# Tuning a minibinder against a diguanylate cyclase

The surface this binder covers, on a diguanylate cyclase from a Xanthomonadaceae bacterium, combines a stretch of β-sheet with flanking helices and a short loop. The binder is a 64-residue miniprotein. All structures and binding effects here are model predictions, and experiments might show something different.

Target sequence: MAHECAQPLSLAFFDIDHFKSVNDTHGHDAGDRVLQTMGGILRDSVGGRDISARLGGEEFVVLFADRPPAEVEALVQRIRRQFEQEVAAFKVTVSAGVAHRQPGETLHLHLRRTDVALYEAKRAGRDRLAVSSGAATETTG

Starting binder: RRIADMELIETDDPNVKIIKVFYEDGSTAELIIQYSKDGPFVYGFDSGSLTKEDLSEVFEKYLL

Each trial modifies the current lead and is compared with it. Residues belong to the binder unless marked as the target's.

## Trial 1: E60A

E60, on the binder's helix, rests against target L107. Alanine is predicted to be tolerated, with no real change, and the starting design remains the current lead. A60 only grazes L107 of the target, suggesting that the glutamate's contact contributes little.

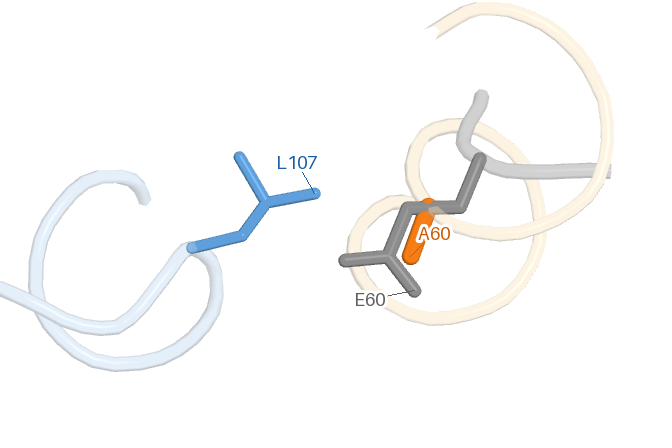
E60A beside target L107, with the old side chain gray, the new one orange and target residues blue. The close-ups each come from a single predicted structure, whose polar contacts are dashed; only those that persist from model to model count as bonds in the text.

## Trial 2: D38E/L55I/L64F

Loop residue D38 makes a backbone hydrogen bond to target G48. Helix residue L55 sits against target F13, L55, V61 and L111, while terminal L64 meets target I51 and L63.

The combination is expected to hurt and is dropped. The variant cannot be placed reliably, so no contacts explain the loss. One possibility is that β-branched isoleucine fits the helix less well.

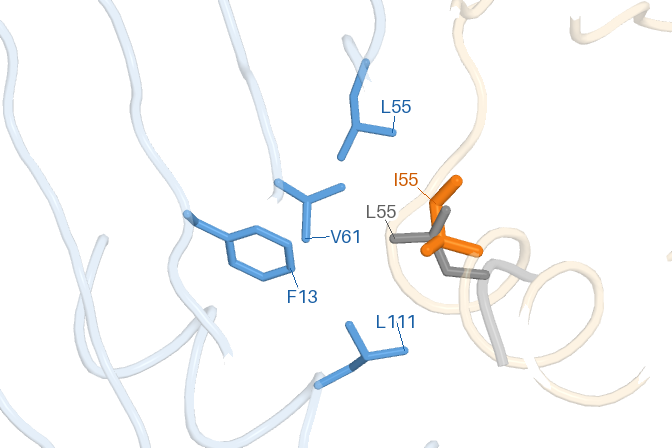
L55I with target F13, L55, V61 and L111.

## Trial 3: D38L/F41I/K52L

D38 bonds to the backbone of target G48, and F41, on strand 4, touches target L42, R43, V46 and S52. Helix residue K52 lies against target F13 and forms salt bridges with target E59 and D115.

Predicted affinity decreases, and the current lead stays. The binding geometry is uncertain. Leucine cannot form those salt bridges, although the other substitutions may share the blame.

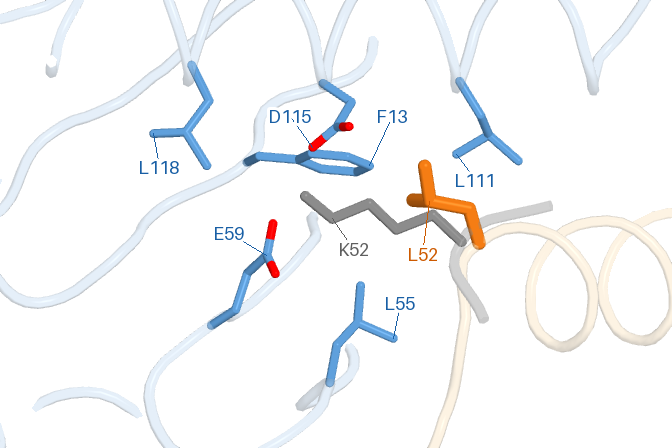
K52L with target residues including F13, E59 and D115.

## Trial 4: L55R/L63A

L55 occupies the hydrophobic patch around target V61, and L63, late in the helix, touches target I51. The pair underperforms in silico and is discarded, with no dependable pose. Putting a charge among nonpolar groups while trimming another hydrophobic contact is plausibly costly.

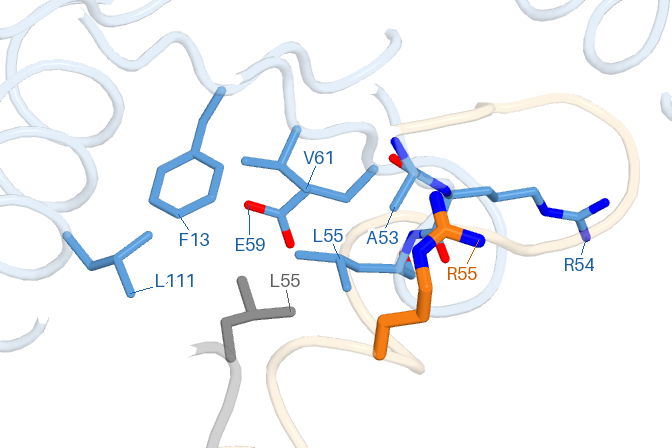
L55R overlaid on the earlier design's pose, near target F13, L55, V61 and L111.

## Trial 5: L55D/F59W

L55 contacts that same patch, and F59, a helical turn along, lies against target I51, L63 and L107. The result is a predicted loss, so neither substitution is kept. Without a trustworthy structure, both a buried carboxylate and an oversized indole remain candidate causes.

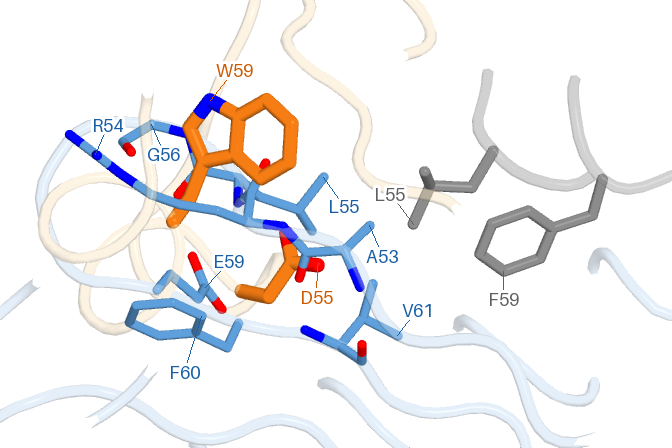
L55D/F59W overlaid on the earlier design's pose, near target A53, L55 and V61.

## Trial 6: L63Y/L64W

Both C-terminal leucines touch target I51, and L64 also reaches target L63. The pair is predicted to be damaging and is set aside. Placement is unresolved, but large aromatic rings may fit here less easily than leucines.

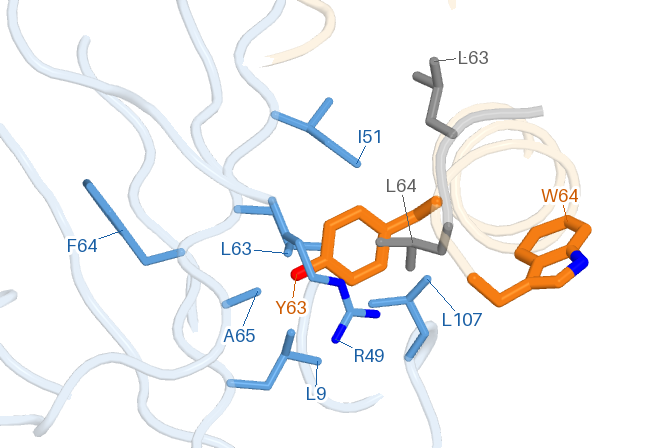
L63Y/L64W overlaid on the earlier design's pose, near target I51, L63 and L107.

## Trial 7: G44P/E60L

G44, on strand 4, brushes target R54, and E60 rests on target L107. This variant outperforms the starting design in silico and becomes the current lead.

P44 lightly touches target R54 and L55, while L60 keeps the contact with target L107. P40 gains packing against target I51 and a backbone hydrogen bond to target S52, and F41 trades target R43 for A53. D38 loses its bond to target G48, and binder L55 its packing against target F13.

Proline may stiffen the strand, and leucine may suit a nonpolar neighbour better than glutamate does, but their contributions cannot be separated.

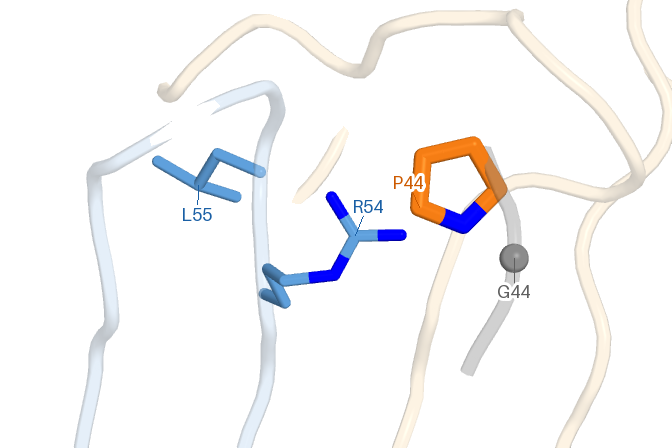
G44P near target R54 and L55, with the old binder overlaid on the new pose.

## Trial 8: F59Y

F59 nestles among target I51, L63 and L107. Tyrosine brings a large predicted loss and is rejected. No reliable pose emerges, but the only difference is a hydroxyl, which probably crowds this nonpolar site or is buried without a hydrogen-bond partner.

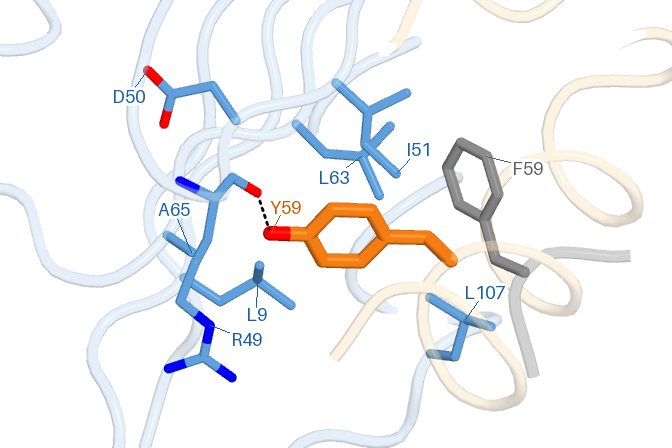
F59Y with target residues including I51, L63 and L107.

## Trial 9: S56L/F59L/L63Y

Helix residue S56 skims target L107, H108 and L111. F59 contacts target I51, L63 and L107, and binder L63 meets target I51.

The set is expected to hurt and is not carried forward. Its contacts are uncertain, though extra bulk at 56 or 63, or losing the ring at 59, could each disturb the helix's fit.

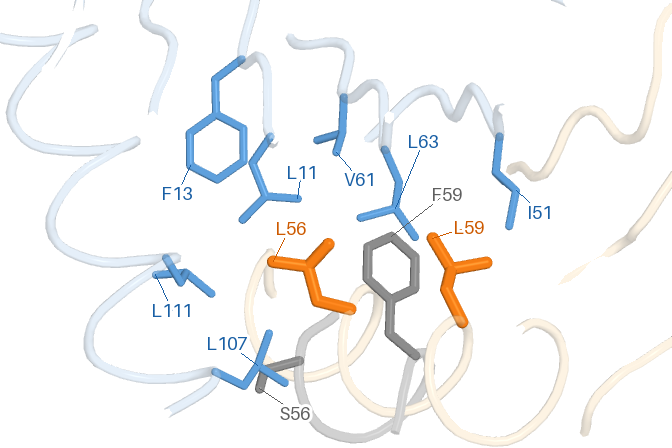
S56L/F59L with target residues including I51, L63, L107 and L111.

## Trial 10: S56A

S56 makes only glancing contact with target L107, H108 and L111. Predicted affinity increases with alanine, which joins the current lead.

A56 settles against target L107 and H108. E57 gains a hydrogen bond to that histidine as E53 loses its packing there, and F41 regains target R43. Alanine likely helps by favoring the helix and offering a small nonpolar surface.

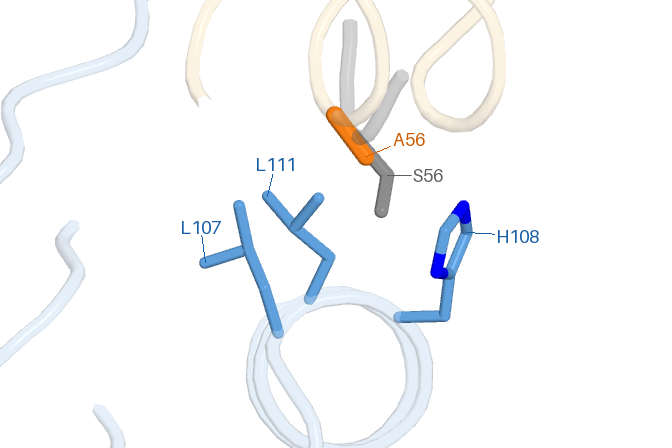
S56A with target L107, H108 and L111.

## Trial 11: V42W

V42, on strand 4, forms backbone hydrogen bonds with target S52 and R54 and rests on target A53. Tryptophan is predicted to be severely damaging, so valine stays.

The binder shifts, leaving W42 just brushing target R54. P40 loses its hold on target I51 and S52, and F41 leaves target S52. L31, Q34 and Y35 instead meet target A53, R43 and I51, respectively. The indole is probably too large for the strands to stay paired.

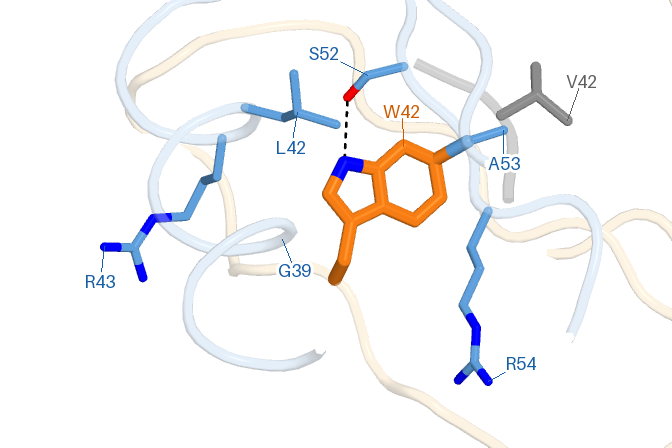
V42W near target S52, A53 and R54, with the old binder overlaid on the new pose.

## Trial 12: K37H/V42F/L60V

Loop residue K37 grazes target G48, V42 pairs with target S52 and R54, and L60 covers target L107. Predicted affinity decreases sharply, and the current lead stands.

The binder moves again, and P40 and F41 lose target S52. H37 has no consistent partner, F42 only skims target R43, and V60 hardly reaches target L107. The resemblance to V42W points to bulk at 42, although this trial does not isolate it.

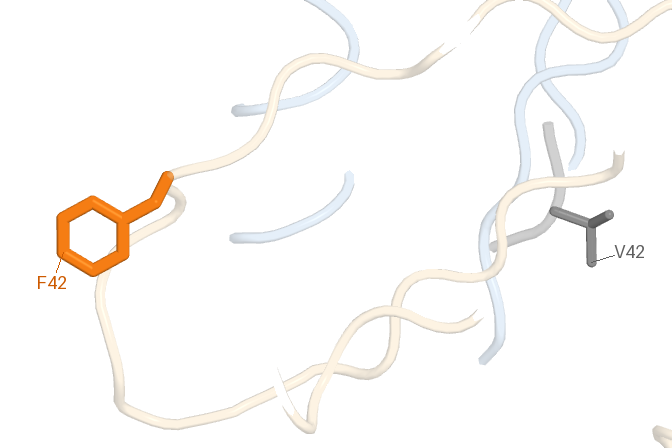
V42F with the old binder overlaid on the new pose and no target residue close enough to draw.

## Trial 13: F41L/L63I/L64Q

F41 now spans target R43, S52, A53, R54 and F60. Binder L63 and L64 share target I51, with L64 also touching target L63.

The variant underperforms by a wide margin in silico and is dropped. It has no dependable pose, but removing a broadly contacting ring while making the tail more polar could weaken both regions.

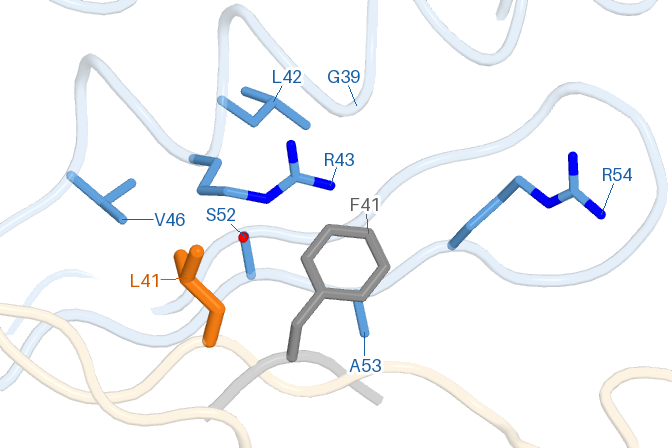
F41L with target residues including R43, S52, A53 and R54.

## Trial 14: D38G

D38 now sits loosely beside target R43, V46, G47, G48 and D50. Glycine gives a predicted gain and is carried forward.

G38 keeps the same light contacts, while F41 picks up target G39 and P44 replaces F41 against target R54. The contacts at 38 do not explain the gain. Glycine may ease the turn or remove repulsion from target D50.

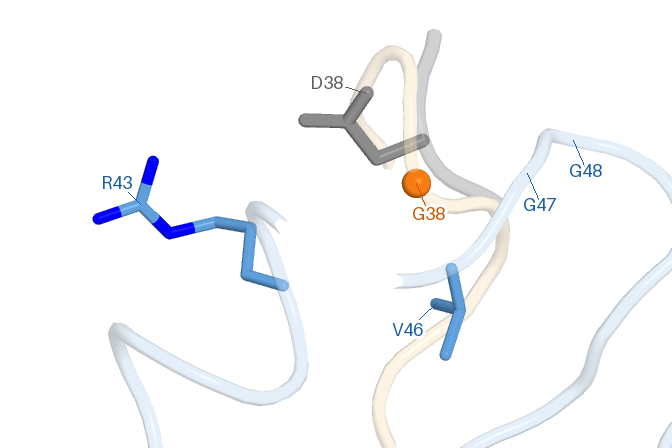
D38G with target R43, V46, G47 and G48.

## Trial 15: L64F

L64 lies against target I51 and L63. Phenylalanine is expected to hurt, so leucine remains. F64 keeps both partners and F41 regains target R54, leaving no clear explanation in the contacts. The rigid ring may simply fit less comfortably.

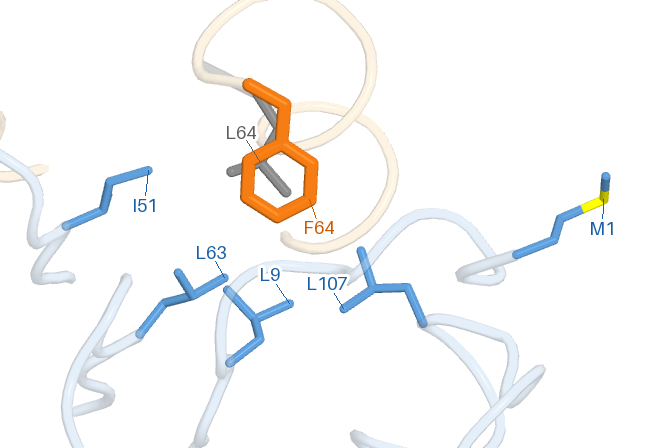
L64F with target residues including I51 and L63.

## Trial 16: G39V/L50I/T51S

G39, on strand 4, lightly touches target G47, G48 and D50. In the loop before the helix, L50 both packs against target L55 and hydrogen-bonds to its backbone, while T51 grazes it.

Together the substitutions are predicted to be advantageous, and all enter the current lead. V39 sits against target V46 and G47, while I50 and S51 preserve their predecessors' contacts. P44 switches from target R54 to L55, and K37 loses a backbone hydrogen bond to target G48. Valine's added packing is a plausible contributor, but it is not tested alone.

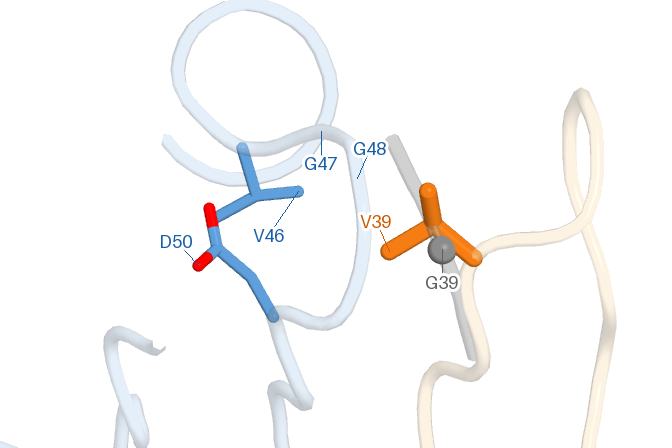
G39V with target V46, G47, G48 and D50.

## The final design

The best design overall comes from trial 16 and carries D38G/G39V/G44P/L50I/T51S/S56A/E60L, a large predicted gain over the start.

Final sequence: RRIADMELIETDDPNVKIIKVFYEDGSTAELIIQYSKGVPFVYPFDSGSISKEDLAEVFLKYLL

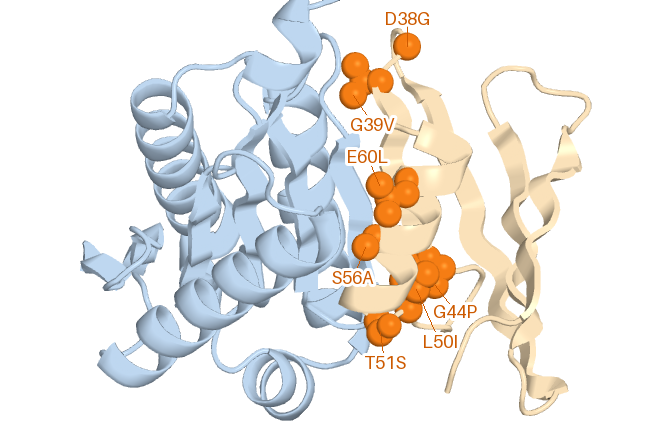
The final complex, with the target pale blue, the binder pale orange and side chains that differ from the start as orange spheres.

## What this target wants from a binder

The predictions favor backbone pairing along target S52, R54 and L55, supplied by binder positions 40, 42 and 50. They prefer compact valine at 42, where aromatic replacements accompany a displaced binder, and support keeping phenylalanine at 41. Glycine is favored at 38, while V39, P44, I50, S51 and L60 have support only in combination.

On the helix, the favored face is largely nonpolar: leucine at 55 against target V61, small alanine at 56 beside target L107 and H108, and phenylalanine at 59 among target I51, L63 and L107. Leucines at 63 and 64 cover target I51, and K52 complements target E59 and D115.

The clearest predicted liabilities are bulk at 42, a hydroxyl on the ring at 59 and, less severely, phenylalanine at 64. Charge at 55 and removal of the lysine at 52 also look unfavorable, though that evidence comes only from combined substitutions.